The target was a polyketide cyclase from Comamonadaceae, possibly a single domain of it.

Target sequence: MNQQTNEDRGAQSRVIVQRVACEWRRAYRVAADPTRLPDWASGLAKSALLPQGDHWIVRTPESGDARMRFAPANDFGVLDHWVAPEGVPEVYLPFRVIGVAPDACELQFTLLRQPHMDDAAFERDAAWIARDLQALKRLLEAG

Starting minibinder sequence: MTKEEIEKEFLDYKEEFARNMPAYFIKFFHGDLDPETPDIKYYRRKLKKFRELRKAYLEAQAQ

Structure prediction before any mutation:
Amino acid sequence: MNQQTNEDRGAQSRVIVQRVACEWRRAYRVAADPTRLPDWASGLAKSALLPQGDHWIVRTPESGDARMRFAPANDFGVLDHWVAPEGVPEVYLPFRVIGVAPDACELQFTLLRQPHMDDAAFERDAAWIARDLQALKRLLEAG
Amino acid sequence: MTKEEIEKEFLDYKEEFARNMPAYFIKFFHGDLDPETPDIKYYRRKLKKFRELRKAYLEAQAQ
């Protein structure tokens, strides 16, 4: 009744969802723009984003450079991107925007469960992502 | 250390680091900027070691 098994909460990946009072194509254009990431992705707040051919360099004062590439422009709300800190293999970030009404959409970020990650670490990551999706919601609704 | 030892240390560490990369990346993009948060400290240590071993590897390859 008041208890869920640790297996259910800690064993599976989680889709973190944020409803936004915004038409999905507008949300897509903002979320797909790498120069807007510092406005809503908290770990990048002090970063510069520099275009470099088919990808971007994210320059962070304390963490150094990372390379990012994004899903090609599309009509399906796919906001997937890949990131690699300097010298490190790429990591995949599944991210989507779904139109749910003419003037409303859902942002959907998939937090993939890592084998070594305990439940507390997973919940901290989930909370960070949820906070940032709320920031993106505020950005979209203010504009 | 010999060139072969440097190379092995880096390649072994790279494989271990790659297995943990998705966890690093959430912290890089969405984590707090507070360097004292335990998860952030852990990742910074792992990334620093990765970069140090990679540097030694590249220097050894240039010789």

All structures and binding effects described here were computed, and none was measured.

The first design changed binder phenylalanine 29, in helix 1, to tryptophan and arginine 54, in helix 2, to tyrosine. Neither original residue had assignable contacts, because the starting binder could not be placed reliably on the target. Given these changes, the variant was expected to fall short of the parent sequence (the best binder so far) in binding. Its placement was also uncertain, leaving the loss unexplained.

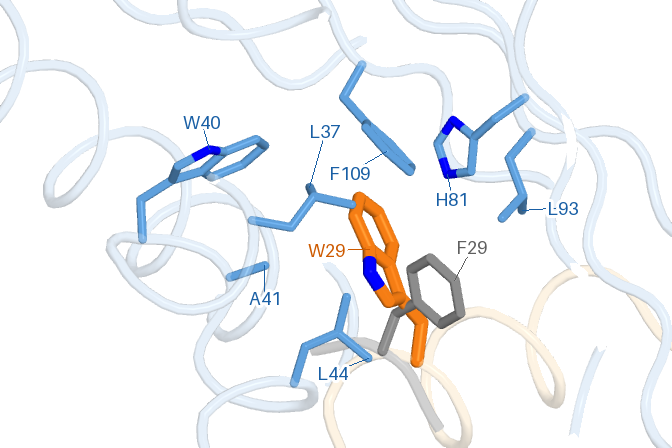
Binder phenylalanine 29 (gray) to tryptophan (orange), with target residues (blue) including Trp40, Leu44 and Phe109. Each close-up shows one of several predicted models, with close polar atoms joined by dashes; some don't hold up in repeat predictions, and the text doesn't count them.

The next design changed tyrosine 24 to valine and phenylalanine 29 to glutamate, both helix 1 positions without known partners. The pair was predicted to make the binder bind worse. No dependable bound structure emerged to show why.

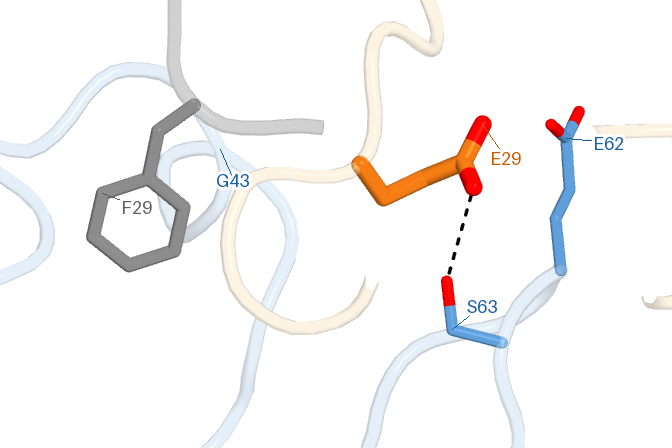
Phenylalanine 29 to glutamate, with the old binder superimposed on the new pose beside target Gly43, Glu62 and Ser63.

Binder alanine 23, also in helix 1 and without defined contacts, was changed to glycine. The modelled interaction kept about the strength of the parent sequence. The binding mode remained unresolved, and the change was not retained.

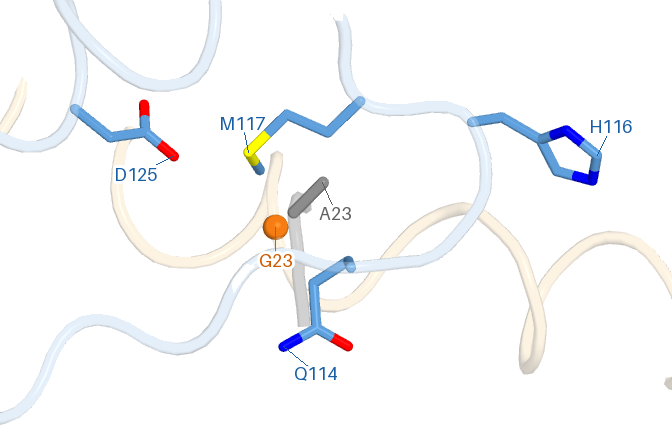
Alanine 23 to glycine, with target Gln114, His116, Met117 and Asp125.

Phenylalanine 25 to tyrosine, in helix 1, was combined with arginine 51 to isoleucine, in helix 2, again with no known contacts for either binder residue. This design was expected to roughly equal the parent sequence in binding. It too lacked a reliable placement, and the starting sequence stayed the parent.

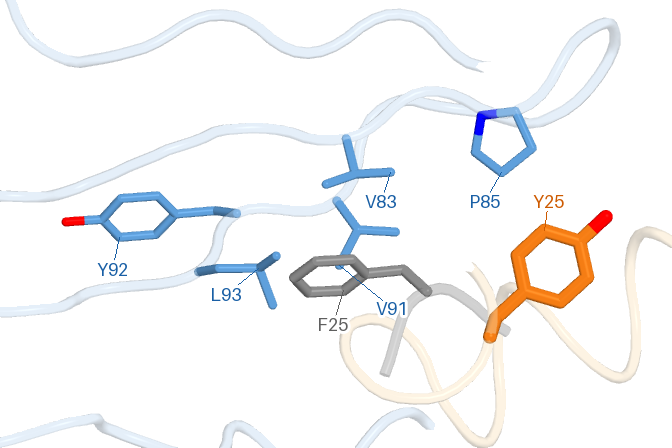
Phenylalanine 25 to tyrosine, with target Val83, Pro85 and Val91.

Binder phenylalanine 29, its partners still undefined, was then changed to valine alone. The prediction was far better binding, and this design became the parent sequence. The binder now took a defined position, with Val29 lying against target Met68, Val83 and Leu93 and making backbone-to-backbone hydrogen bonds with target Ser42 and Gly43. A compact nonpolar side chain probably let the backbone approach where phenylalanine and tryptophan were too bulky and glutamate too polar.

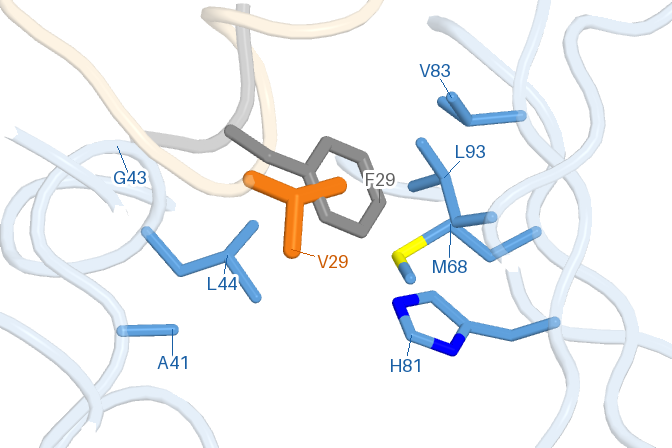
Phenylalanine 29 to valine, with target Gly43, Met68, Val83 and Leu93.

The following design changed tyrosine 24 to isoleucine and phenylalanine 50 to tyrosine. Binder Tyr24 had hydrogen-bonded to target Ser63, while Phe50, in helix 2, rested on target Gly87 and Val88. The computed interaction lost strength against the parent sequence. Tyr50 kept the same neighbors, but Ile24 made no stable contact, suggesting that the missing hydrogen bond mattered. Binder Asn20 also lost target His116, and Val29 lost target Leu93.

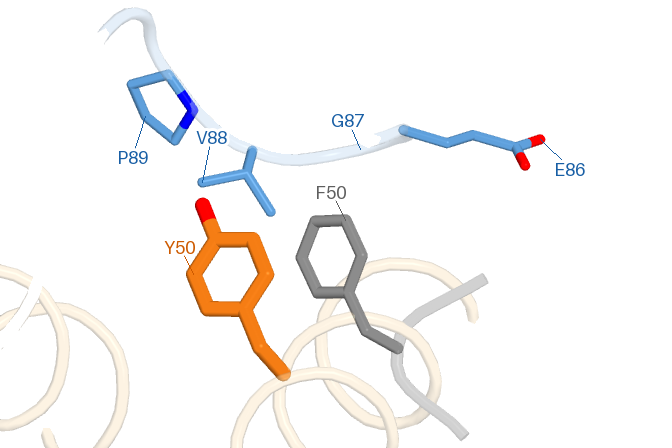
Phenylalanine 50 to tyrosine, with target Glu86 through Pro89.

In helix 2, arginine 44 was changed to glutamate and arginine 54 to methionine. Arg44 had touched target Glu62 and Ser63, forming a salt bridge with Glu62 and a hydrogen bond to its backbone; Arg54 had touched target Glu86 and Gly87. The variant was expected to fall far short of the parent sequence in binding. It could not be positioned reliably, plausibly because positive charge was removed beside two acidic target loops.

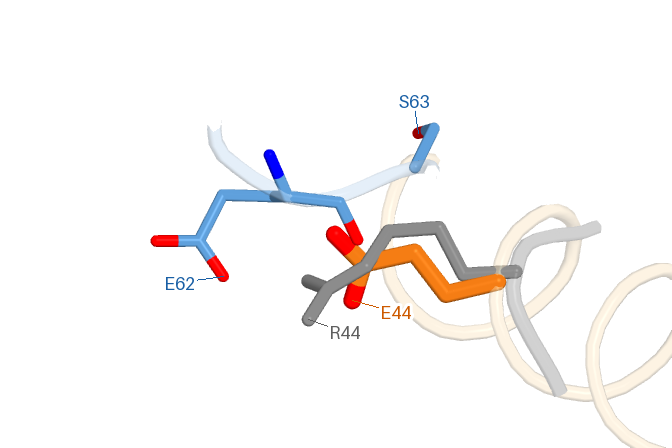
Arginine 44 to glutamate, superimposed on the earlier pose beside target Glu62 and Ser63.

Arginine 44 to glutamate was next paired with phenylalanine 50 to leucine, altering the binder's partners for target Glu62 and Ser63 and for target Gly87 and Val88, respectively. Predicted binding was far worse, with no trustworthy bound structure. Repulsion between binder Glu44 and target Glu62 would fit both designs carrying that change, although it was never tested alone.

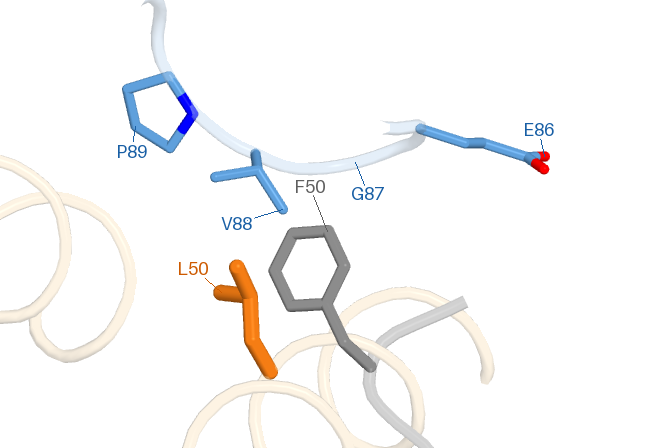
Phenylalanine 50 to leucine, with target Glu86 through Pro89.

Another design changed valine 29 to isoleucine and glycine 31, in the binder's loop, to arginine. Val29 had sat against target Met68, Val83 and Leu93, and the Gly31 backbone had hydrogen-bonded to target Ser42. The modelled interaction lost much of its strength, and the binder's position became uncertain. Either larger side chain may have crowded this close backbone approach.

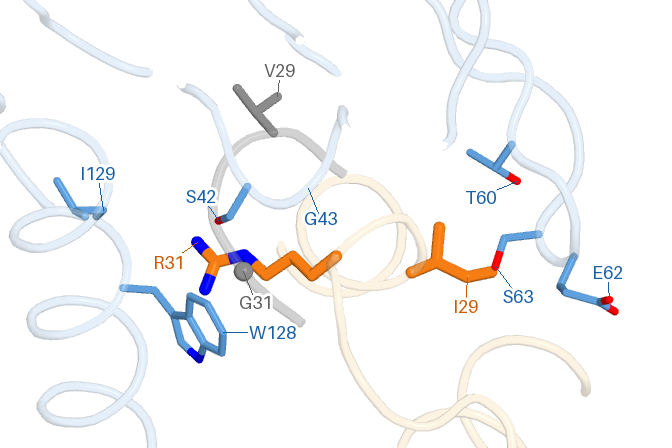
Valine 29 to isoleucine and glycine 31 to arginine, superimposed on the earlier pose with target Ser42, Gly43, Glu62 and Trp128.

Phenylalanine 28, in helix 1, was changed to proline and arginine 54 to glutamine. Phe28 had contacted target Ser63 and Ala66, and Arg54 target Glu86 and Gly87. Given both changes, binding was expected to fall well below that of the parent sequence. No contacts could be assigned, but proline lacks a backbone amide hydrogen and may have distorted the helix just before binder Val29.

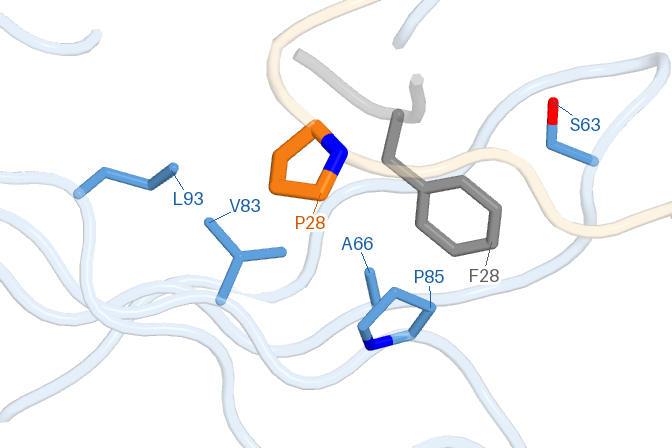
Phenylalanine 28 to proline, with target Ser63, Ala66 and Pro85.

Asparagine 20, in helix 1, was changed to glutamate and leucine 47, in helix 2, to glycine. Asn20 had hydrogen-bonded to target His116, and Leu47 had leaned on target Pro85. The changes were predicted to make the binder bind far better, and both were carried forward. Glu20 only grazed target Pro115 and His116, Gly47 had no lasting contact, and binder Phe28 now reached target Pro85. Removing the leucine may have made room for that ring, but the contacts did not readily explain so large a gain, particularly as binder Arg44 lost its hydrogen bond to the target Glu62 backbone.

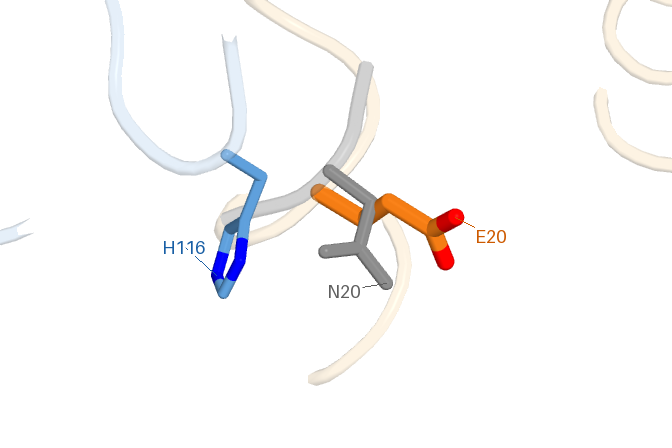
Asparagine 20 to glutamate, with target His116.

In helix 1, phenylalanine 25 was changed to tryptophan and histidine 30 to serine. Phe25 had covered target Ala84, Pro85, Val88 and Val91. His30 had lain against target Trp40, Phe109 and Ile129, with hydrogen bonds to target His81 and Asp132. The computed interaction was far weaker than that of the parent sequence and had no dependable geometry. Excess bulk at position 25, loss of the histidine's contacts, or both could have been responsible.

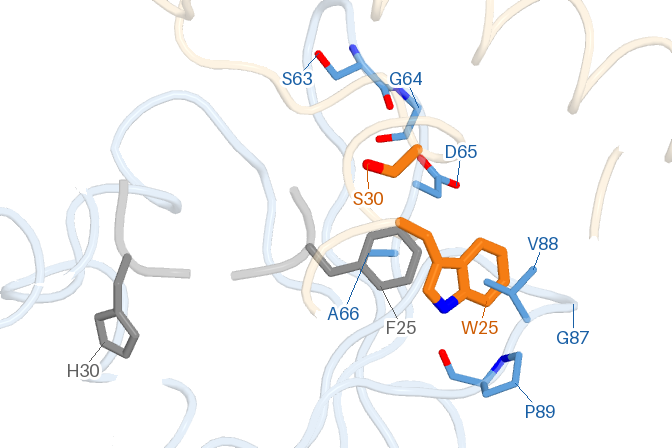
Histidine 30 to serine and phenylalanine 25 to tryptophan, superimposed on the earlier pose with target Ser63, Ala66 and Val88.

The next design changed phenylalanine 17 to tyrosine and isoleucine 26 to proline, both in helix 1. Phe17 had touched target Val88, and Ile26 target Leu93, Phe109 and Ile129. The variant was expected to trail the parent sequence in binding by a wide margin. Tyr17 added target Gly87, whereas Pro26 left the hydrophobic cluster for target Met117 and Asp125. Lost burial and helix strain from the proline were the likely causes.

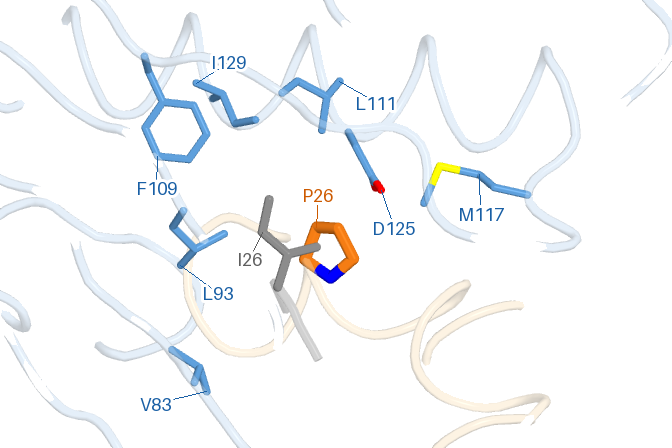
Isoleucine 26 to proline, with target Leu93, Phe109, Met117 and Asp125.

Phenylalanine 17 to tyrosine was then combined with phenylalanine 25 to alanine. Both binder rings had touched target Val88, and Phe25 also target Ala84, Pro85 and Val91. Predicted binding improved, making this design the parent sequence. Tyr17 met target Gly87 and Val88, Ala25 retained target Pro85 and Val91, and binder Met21 and Pro22 settled onto target Val88. The smaller residue may have helped the helix seat, although neither change was isolated. The result also pointed to proline as the liability in the preceding design.

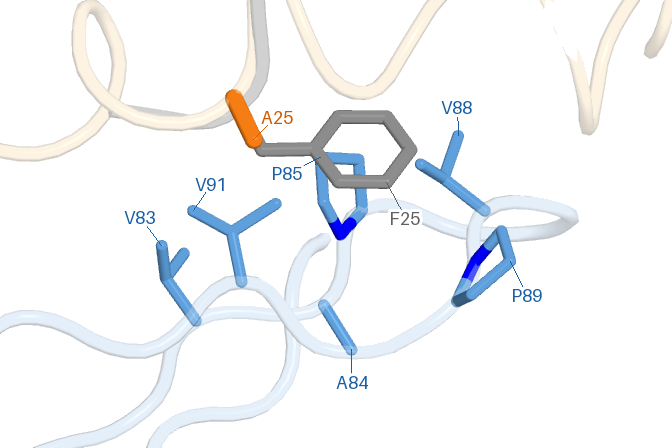
Phenylalanine 25 to alanine, with target Pro85, Val88 and Val91.

Alanine 23 and glycine 31 were each changed to tryptophan. Ala23 had touched target Met117, and the Gly31 backbone had bonded to target Ser42. The modelled interaction weakened greatly against the parent sequence. The binder could no longer be placed with confidence, perhaps because one or both sites lacked room for an indole ring.

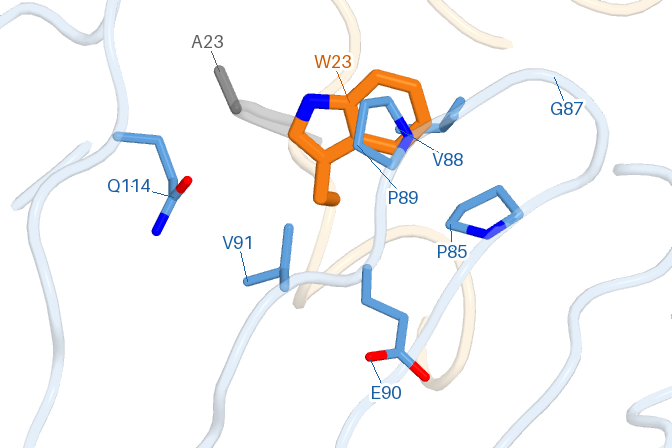
Alanine 23 to tryptophan, superimposed on the earlier pose with target Val88, Pro89, Val91 and Gln114.

Alanine 25 to leucine was tested with phenylalanine 28 to alanine. Ala25 had contacted target Pro85 and Val91, while Phe28 spanned target Thr60, Ser63, Ala66 and Pro85. This variant was expected to fall far short of the parent sequence in binding. Leu25 added target Val83, but Ala28 merely brushed target Gly43 and Leu44. The space vacated by the ring probably cost binding, though the leucine could have contributed.

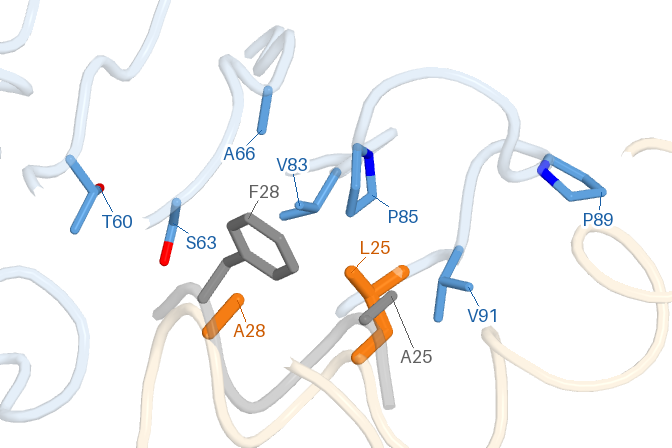
Phenylalanine 28 to alanine and alanine 25 to leucine, with target Thr60, Ala66, Val83 and Pro85.

Alanine 25, beside target Pro85 and Val91, was changed to threonine, and isoleucine 26, beside target Leu93, Phe109, Asp125 and Ile129, to tyrosine. The pair was predicted to make the binder bind better and was carried forward. Thr25 added target Val83. Tyr26 lay against target Val91, Leu93, Phe109, Leu111, Leu112 and Gln114 and hydrogen-bonded to the backbones of target Tyr92 and Leu112, while binder Lys27 gained target Asp125 and Trp128. Burying a ring while satisfying its hydroxyl was a plausible source of the gain, though the threonine's share could not be separated.

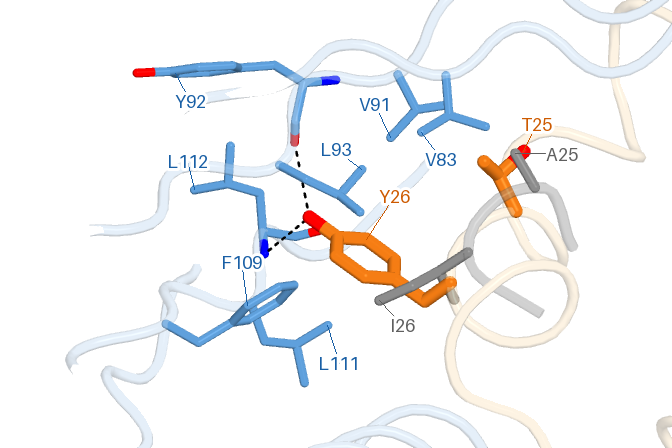
Isoleucine 26 to tyrosine and alanine 25 to threonine, with target Val83, Tyr92, Leu93 and Leu112.

Proline 22, in helix 1, was changed to alanine and tyrosine 26 to valine. Pro22 had rested on target Val88 and Pro89, and Tyr26 had bridged the target strands bearing Tyr92 and Leu112. The computed interaction lost a great deal of strength against the parent sequence. Ala22 scarcely reached the target, and Val26 touched only target Asp125 and Ile129. Losing the tyrosine's packing and hydrogen bonds probably mattered, possibly alongside the proline's contacts.

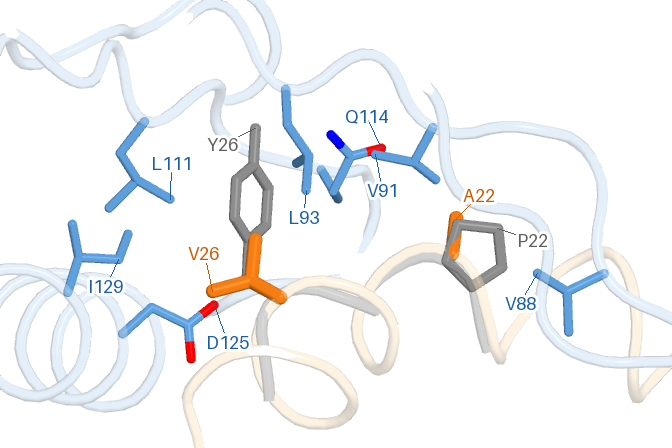
Tyrosine 26 to valine and proline 22 to alanine, with target Val88, Leu93, Asp125 and Ile129.

The best design overall carried Tyr17, Glu20, Thr25, Tyr26, Val29 and Gly47 in place of the starting residues. It was predicted to bind far better than the starting sequence, through a confidently modelled interface.

Final sequence: MTKEEIEKEFLDYKEEYAREMPAYTYKFVHGDLDPETPDIKYYRRKGKKFRELRKAYLEAQAQ

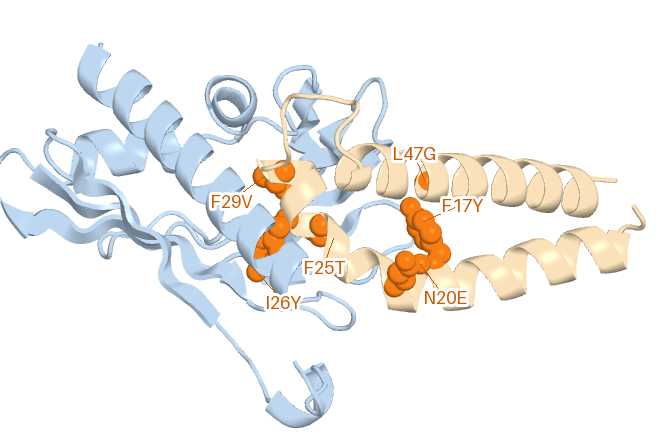
The final complex, with the target pale blue, the binder pale orange and side chains differing from the start as orange spheres.

Overall, the predictions favored an interface carried by the end of binder helix 1. The clearest preference, and the only gain traced to a single change, was compact, nonpolar valine at position 29, beside target Leu44 and Val83 with its backbone bonded to target Gly43. Paired changes supported a small alanine or threonine at 25 against target Pro85 and Val91, a tyrosine at 26 reaching the target's strand backbones, and a phenylalanine at 28 between target Thr60, Ala66 and Pro85. They also supported keeping histidine at 30, near target Trp40 and Asp132, and glycine at 31.

Around this core, the favored binder placed Tyr17, Pro22 and Phe50 along the target loop from Gly87 to Pro89, had Glu20 together with Gly47, and kept Arg44 and Arg54 facing target Glu62 and Glu86. Binder Lys27, Asp32 and Asp39 formed salt bridges with target Asp125, Arg131 and Arg124, respectively, but were never varied. The predictions disfavored designs with aromatic or acidic residues at 29, added bulk at 23 or 31, proline at 26 or 28, shortened side chains at 26, 28 or 30, or a negative charge at 44, although most of these changes were seen only in pairs.